# Mutating a nanobody against a Sphingomonas DUF6894 protein

The target is a DUF6894 domain-containing protein from an unclassified Sphingomonas.

Target sequence: MTIYFFNIIEGDEYISDLEGIDCSDLAAVQKAAIAGASGLIAEAMKKGEQDYRGRFEVADERGATVLSLAFACPITIKIIPPLAKES

Starting nanobody, numbered sequentially along the chain: QVQLQESGGGLEQPGGSLRLSCATSGVISGILALGWYRQAPGKQRELVATFKGIRNIDYADFVEGRFTISRDNAKNTVYLQMNGLRPEDTAVYYCHARRLNFEGYSVEHYWGQGTQVTVSS

The predicted pose of the binder on its target:
Amino acid sequence: MTIYFFNIIEGDEYISDLEGIDCSDLAAVQKAAIAGASGLIAEAMKKGEQDYRGRFEVADERGATVLSLAFACPITIKIIPPLAKES
Amino acid sequence: QVQLQESGGGLEQPGGSLRLSCATSGVISGILALGWYRQAPGKQRELVATFKGIRNIDYADFVEGRFTISRDNAKNTVYLQMNGLRPEDTAVYYCHARRLNFEGYSVEHYWGQGTQVTVSS
């Protein structure tokens, strides 16, 4: 288990991961980054945003980037009027 | 789980000062934002000031330089120094954390119980 820091660029904001996350290997790091992206996109959908973009830059304890994962998700939610009376 | 405990509220005169404290405990990984909101009677909860990461700070426009957010990472505590208090600052002040839960594919929002700030009119 090694600590990795999941830094994120969200819009114009750089957010440093202050605590880090223990991961067993780089495959676990990638899985965690994808899970994190899914959570951020879901939050954006709940807030009614039309688009969400971000990037993880995951660093090890030495500060070296071991994964860079960019994501972008257009979000379109459209209410379709119910069918009119059939008569 | 993130646990938040506010303290430092009270009654003040206009122009007075208060310092709010928020101790954080529990799971502290994935914290995207940590800061303060307030809710006055009959109003919606609104941002006051928050950290995004280490150095990025957002202040609401109504703060007008009167409040300063700071943190002590060794104590896992965030502070709100409130100067130049006005009657319209009367509200319950809530500590807030925005956390990315990597296991649950979710962003979670945690709130403290709040601390009352009252500024006499």

All structures and outcomes here are a model's predictions, plausible but never checked by measurement.

Round 1. L100→F, in the binder's CDR3, is predicted to be damaging. Leucine rests against target helix residues G36, G39 and L40 and strand residue F56. Phenylalanine keeps the helix contacts but trades F56 for I8, and the whole pose shifts, rearranging the CDR1 and CDR2 contacts. The rigid ring probably fits this spot less well. The starting design remains the running best.

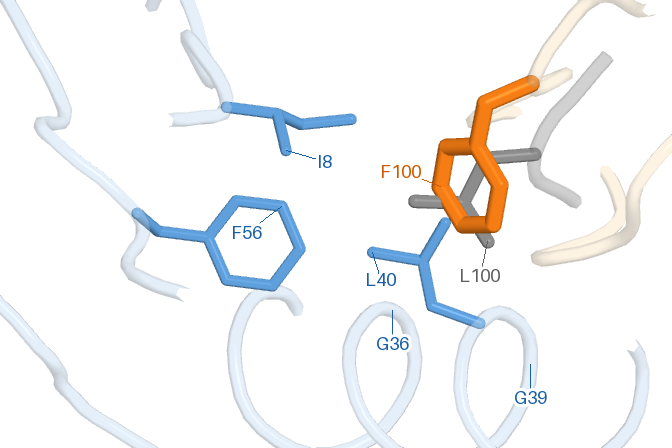
L100→F beside target I8, G36, G39, L40 and F56, with the old side chain gray, the new one orange and target residues blue. Here and below, any dashes link polar atoms that lie close in one sampled model; a bond that most other predictions lack is treated as absent in the text.

Round 2. For R98→Y, also in CDR3, the predicted effect is strongly negative. Arginine forms salt bridges with target E10 and E43, whereas tyrosine only grazes L40 and E43. A neutral ring cannot replace a positive charge between acidic residues, which likely explains the loss. R98 stays.

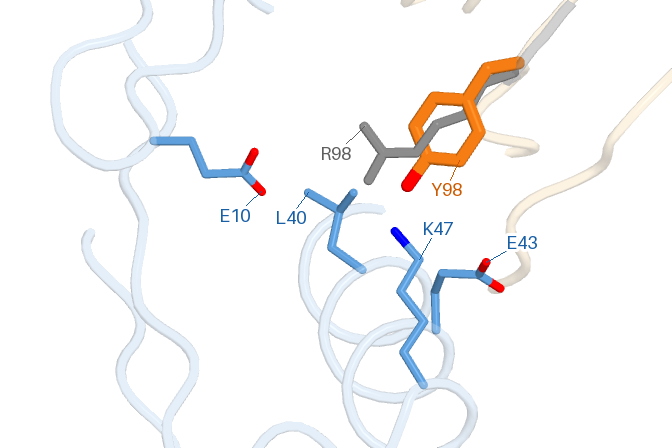
R98→Y with target E10, L40, E43 and K47.

Round 3. V107→L in CDR3 makes the nanobody much less likely to bind, by the model. Valine sits against L40 and E43 on the target helix; with leucine, no reliable pose emerges. Both are hydrophobic, so size or branching is the likely problem, and valine is kept.

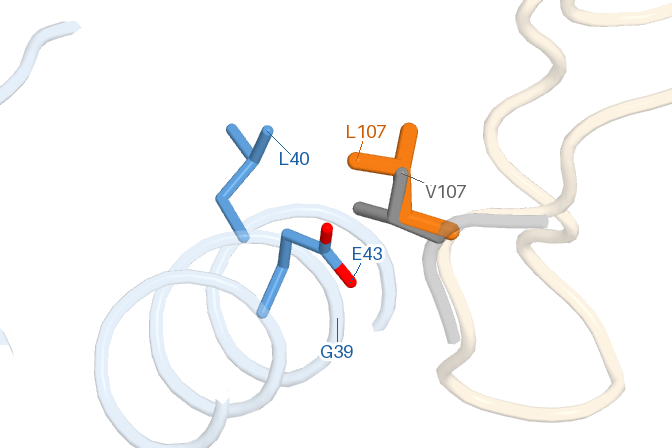
V107→L near target G39, L40 and E43.

Round 4. I28→T, in CDR1, is predicted to be tolerated, with no real change. Isoleucine leans on target loop residue E19, and threonine hydrogen-bonds to it instead. The contacts seem to be of similar value, and the running best keeps I28.

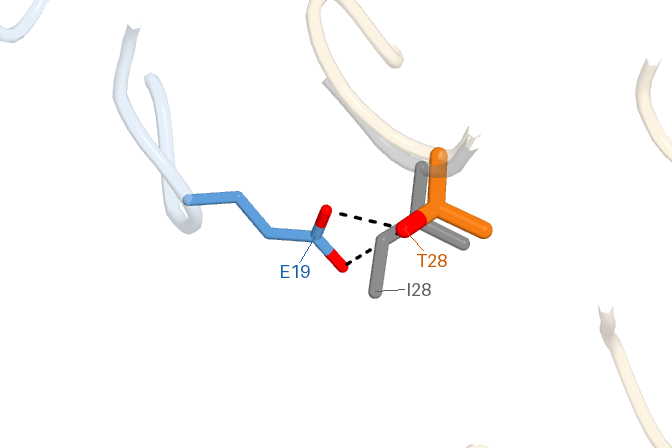
I28→T beside target E19.

Round 5. Together, I28→N in CDR1, G53→Q and I54→L in CDR2, and V107→K in CDR3 are predicted to be severely damaging. The original residues lie along target I15, S16, L18 and E19 and against L40 and E43, but the variant cannot be placed with confidence. Round 3 makes position 107 a suspect, though no mutation is isolated. All are discarded.

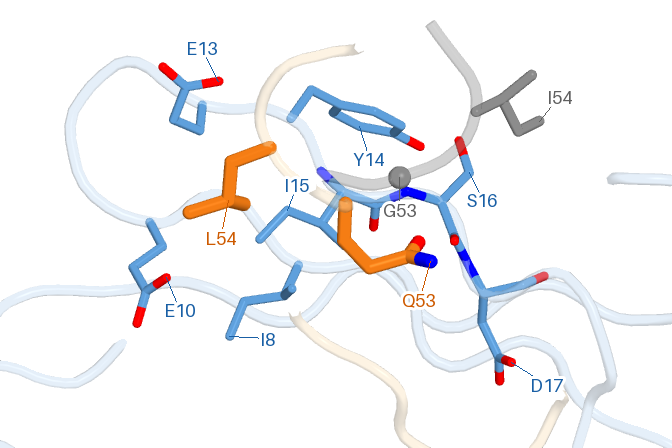
G53→Q and I54→L laid onto the earlier design's pose, near target E13, Y14, I15, S16 and D17.

Round 6. The combination of G53→A and I54→V in CDR2 with L100→D and S106→N in CDR3 has a large negative predicted effect. Again there is no dependable pose. Aspartate puts a charge where leucine met the nonpolar target residues L40 and F56, a plausible cost that cannot be separated from the other changes. None is kept.

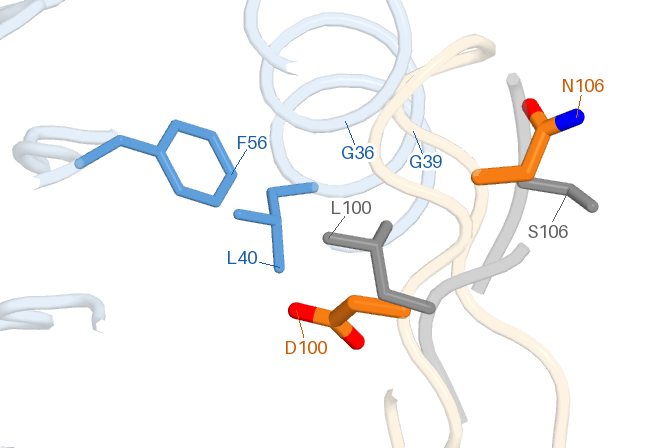
L100→D and S106→N laid onto the earlier design's pose, with target G36, G39, L40 and F56.

Round 7. With L100→H, the binder is less likely to bind, by the model. Histidine still touches target G36, L40 and F56 and adds a hydrogen bond to the G36 backbone, while the G39 contact disappears, as does binder K52's packing on target E13. As in round 1, a ring seems to suit this site less than leucine, which stays.

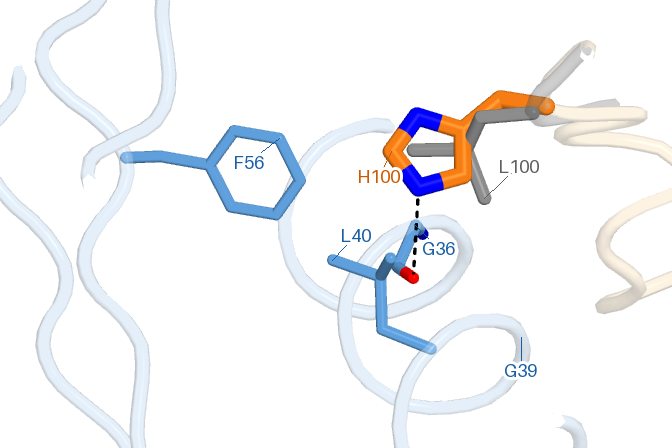
L100→H among target G36, G39, L40 and F56.

Round 8. G53→I, in CDR2, is predicted to be damaging. Glycine only brushes target I15 and S16. Isoleucine reaches target L18, but binder I54 loses that same contact and binder N56 loses its hydrogen bond to the target Y14 backbone. Although binder K52 gains a salt bridge to target E13, the added bulk appears to displace useful neighbors. Glycine remains.

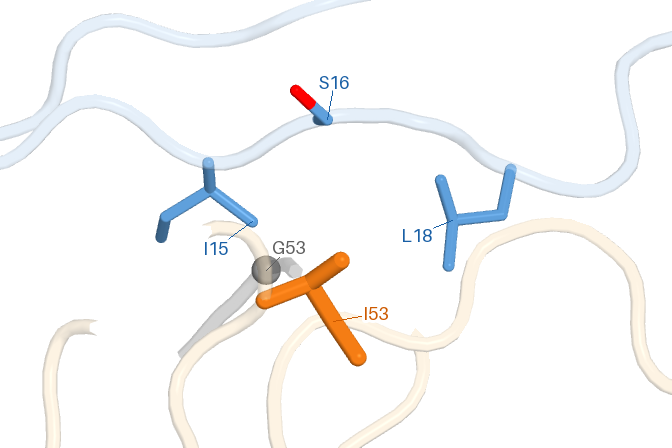
G53→I near target I15, S16 and L18.

Round 9. The predicted effect of S29→R, in CDR1, is neutral. Serine hardly meets the target, while arginine lies against target E19 and I21 and hydrogen-bonds with E19 and the G20 backbone. These extra contacts do not explain the unchanged outcome, and S29 is retained.

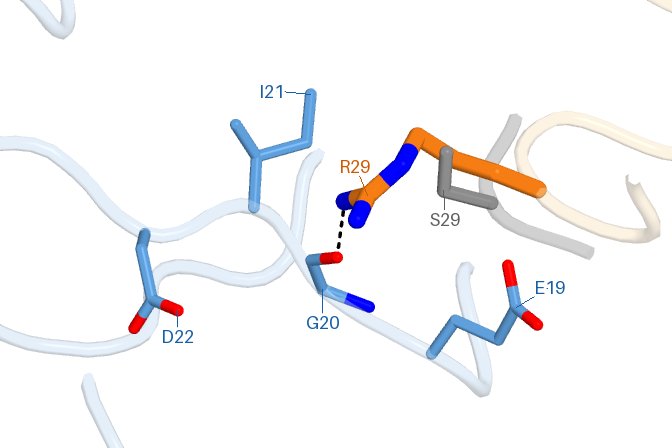
S29→R with target E19, G20, I21 and D22.

Round 10. I54→E, in CDR2, is predicted to be advantageous. Isoleucine packs against target loop residues S16 and L18; glutamate keeps L18 and hydrogen-bonds to S16 through its own backbone. Binder K52 gains a salt bridge with target E13, while binder N56 loses its hydrogen bond there. The benefit may come from how CDR2 settles rather than from the new charge. This variant becomes the running best.

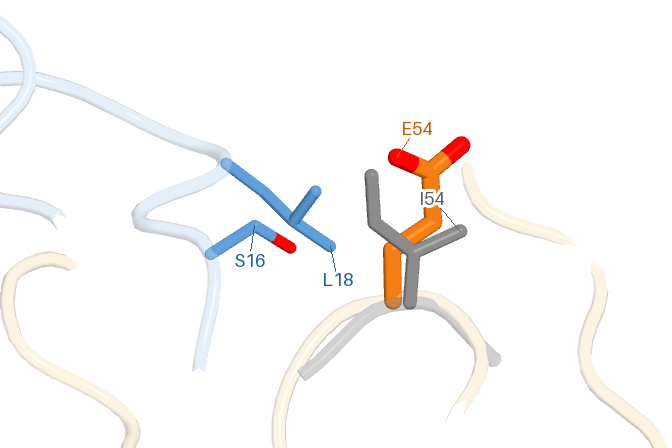
I54→E beside target S16 and L18.

Round 11. V107→L, now on the E54 background, is predicted to be highly damaging. Valine's fit against target L40 and E43 again gives way to an uncertain pose. The repeat suggests a local steric limit that the CDR2 change does not relieve, so V107 stays.

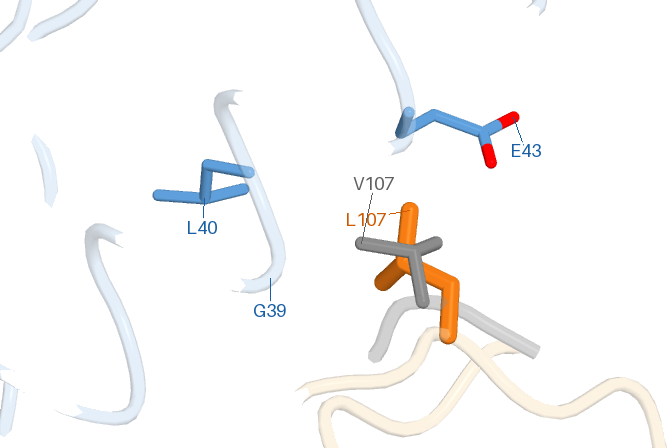
V107→L with target G39, L40 and E43.

Round 12. N56→F, in CDR2, has a negative predicted effect. Asparagine hydrogen-bonds to the backbone of target strand residue Y14. Phenylalanine rests on target E13 instead, and the bond from binder E54 to target S16 is lost. A bulky ring may unsettle the loop, and it is not adopted.

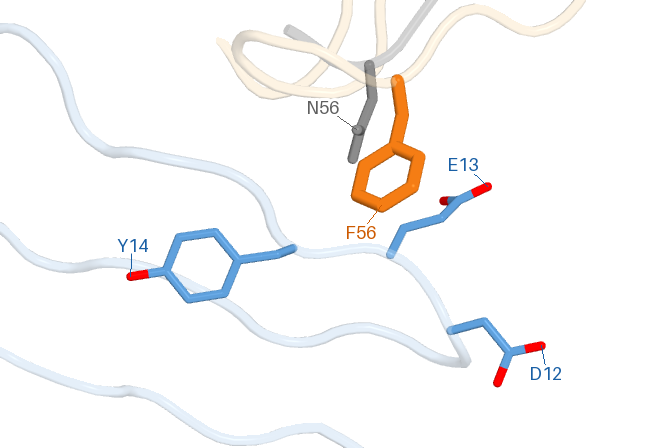
N56→F near target D12, E13 and Y14.

Round 13. By the model, D58→K in CDR2 leaves the binder less likely to bind. Aspartate sits near the like charge of target E13, so reversing it looks attractive. Yet lysine finds no steady partner, and binder E54 loses its hold on target S16 and L18. D58 stays.

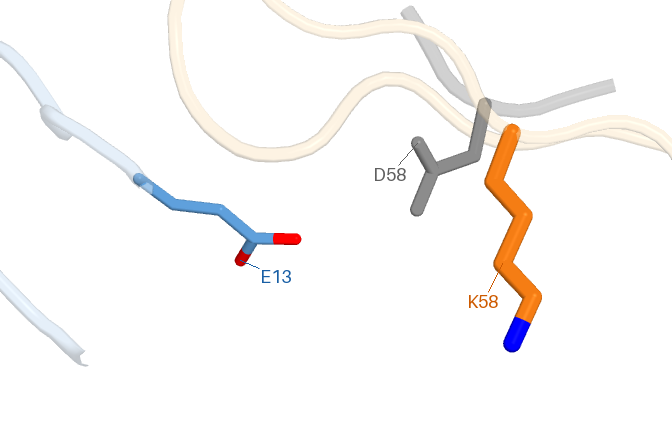
D58→K near target E13.

Round 14. D58→A is predicted to be damaging. Alanine removes the like charge near target E13 but makes no lasting contact, and binder E54 again loses its bond to target S16. On this background, relieving the repulsion apparently does not pay for disturbing CDR2. The running best is unchanged.

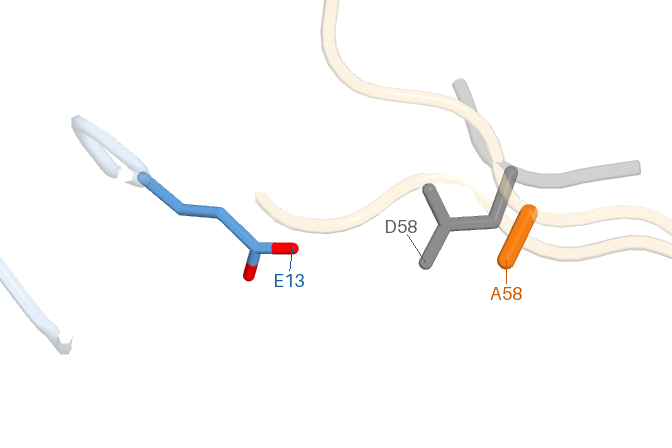
D58→A near target E13.

Round 15. For F102→Y, in CDR3, the predicted effect is positive. Both rings nestle among target F6, I21 and F56 from the strands and A32 and G36 from the helix. Tyrosine preserves the aromatic packing that suits this hydrophobic patch, but the contacts do not reveal what its hydroxyl adds. Y102 joins E54 in the running best.

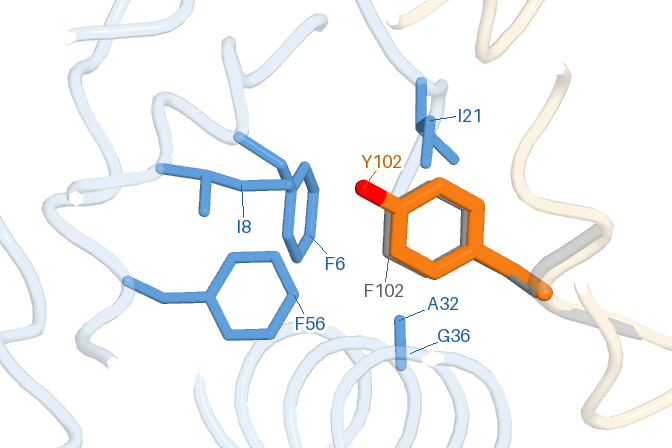
F102→Y among target F6, I8, I21, A32, G36 and F56.

Round 16. I28→T, K52→R, Y102→F and V107→L, spread over all three CDRs, together make the nanobody far less likely to bind, by the model. No trustworthy pose remains. The set undoes round 15 and includes the leucine that was severely damaging alone, which could suffice to explain the result. Nothing is carried forward.

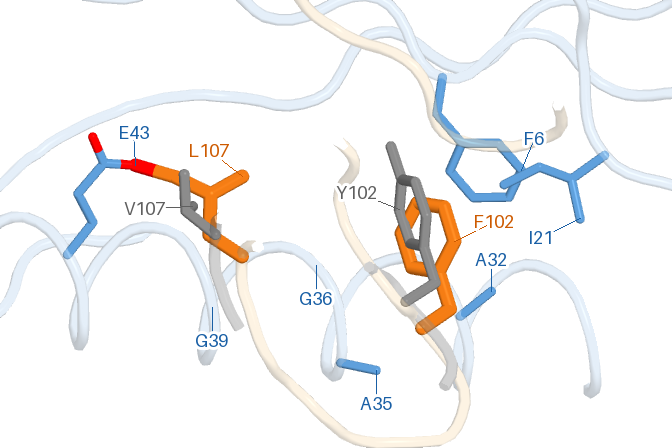
Y102→F and V107→L with target F6, I21, A32, G36, G39 and E43.

Round 17. K52→R alone, in CDR2, is predicted to be very damaging. Arginine keeps lysine's packing and salt bridge with target E13, while binder E54 loses its bond to target S16. The broader side chain may distort the loop, though the contacts hardly account for so large a drop. Lysine stays.

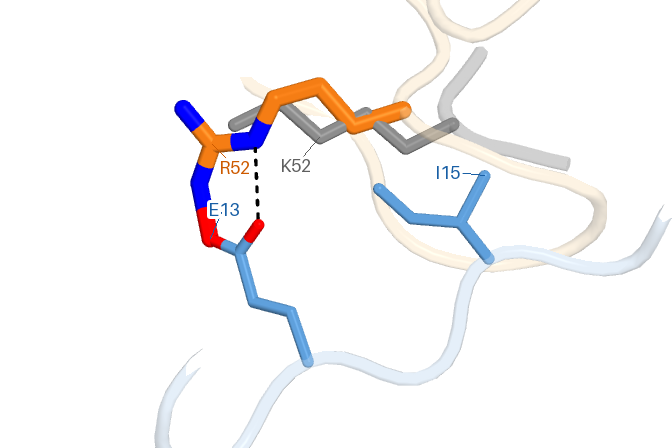
K52→R beside target E13 and I15.

Round 18. Combining K52→R, G53→D and D58→E in CDR2 with Y102→A in CDR3 gives a strongly negative predicted effect. The model cannot settle on a pose. Alanine removes the ring from the patch around target F6 and F56, and R52 is already costly alone, so blame cannot be apportioned. The set is dropped.

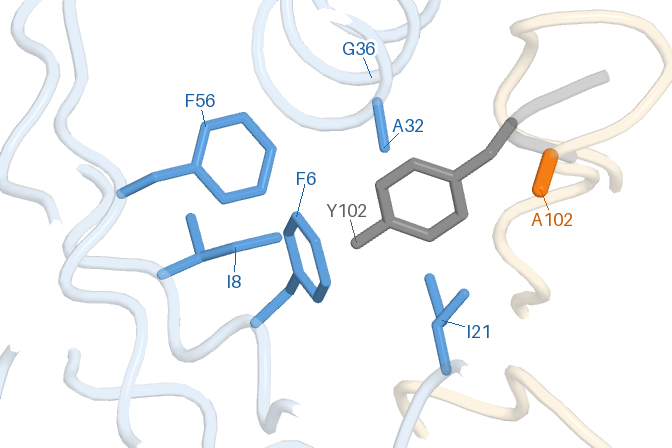
Y102→A laid onto the earlier design's pose, among target F6, I8, I21, A32, G36 and F56.

Round 19. G30→Q in CDR1, with E54→G, N56→G and D58→K in CDR2, is predicted to be advantageous. Where G30 only skimmed target E19, glutamine hydrogen-bonds with target D17, E19 and the G20 backbone and rests on I21. G54 bonds backbone to backbone with target S16, and binder R55 now engages target S16 and L18. G56 makes no steady contact, and binder L100 leaves target G39. Unlike in round 13, K58 forms a salt bridge with target E13, perhaps because the glycines let CDR2 reseat. No mutation can be credited alone, and all are kept.

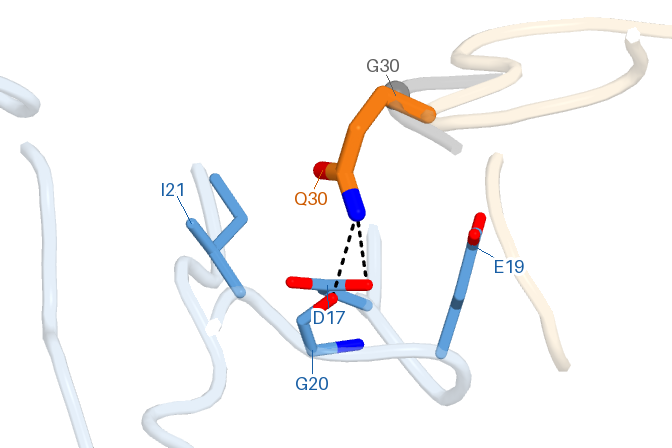
G30→Q with target D17, E19, G20 and I21.

The best design overall carries G30→Q, I54→G, N56→G, D58→K and F102→Y relative to the start. By the model, it is far more likely to bind, and its interface is confidently placed.

Final sequence: QVQLQESGGGLEQPGGSLRLSCATSGVISQILALGWYRQAPGKQRELVATFKGGRGIKYADFVEGRFTISRDNAKNTVYLQMNGLRPEDTAVYYCHARRLNYEGYSVEHYWGQGTQVTVSS

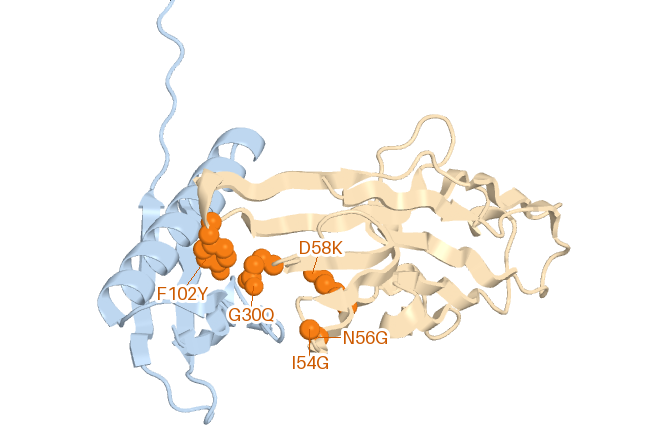
The whole final complex, with the target pale blue, the binder pale orange and side chains that differ from the start as orange spheres.

The predictions favor a CDR3 that covers the target's helix and adjoining strands with closely fitted side chains. That means an aromatic ring at 102, preferably tyrosine, leucine at 100 and compact valine at 107, with binder Y105 resting on target A35 and S38. Binder R98 supplies positive charge between target E10 and E43, and binder H109 also hydrogen-bonds to that E43.

Along the target's strand and loop from E13 to I21, the predictions favor hydrogen bonds and well-placed charge: lysine at binder 52, glycine at 53, and a backbone at 54 that reaches target S16. Q30, G54, G56 and K58 are supported only as a set. They disfavor rings at 100, leucine at 107, tyrosine at 98, arginine at 52, bulk at 53 or 56, and replacing D58 on its own.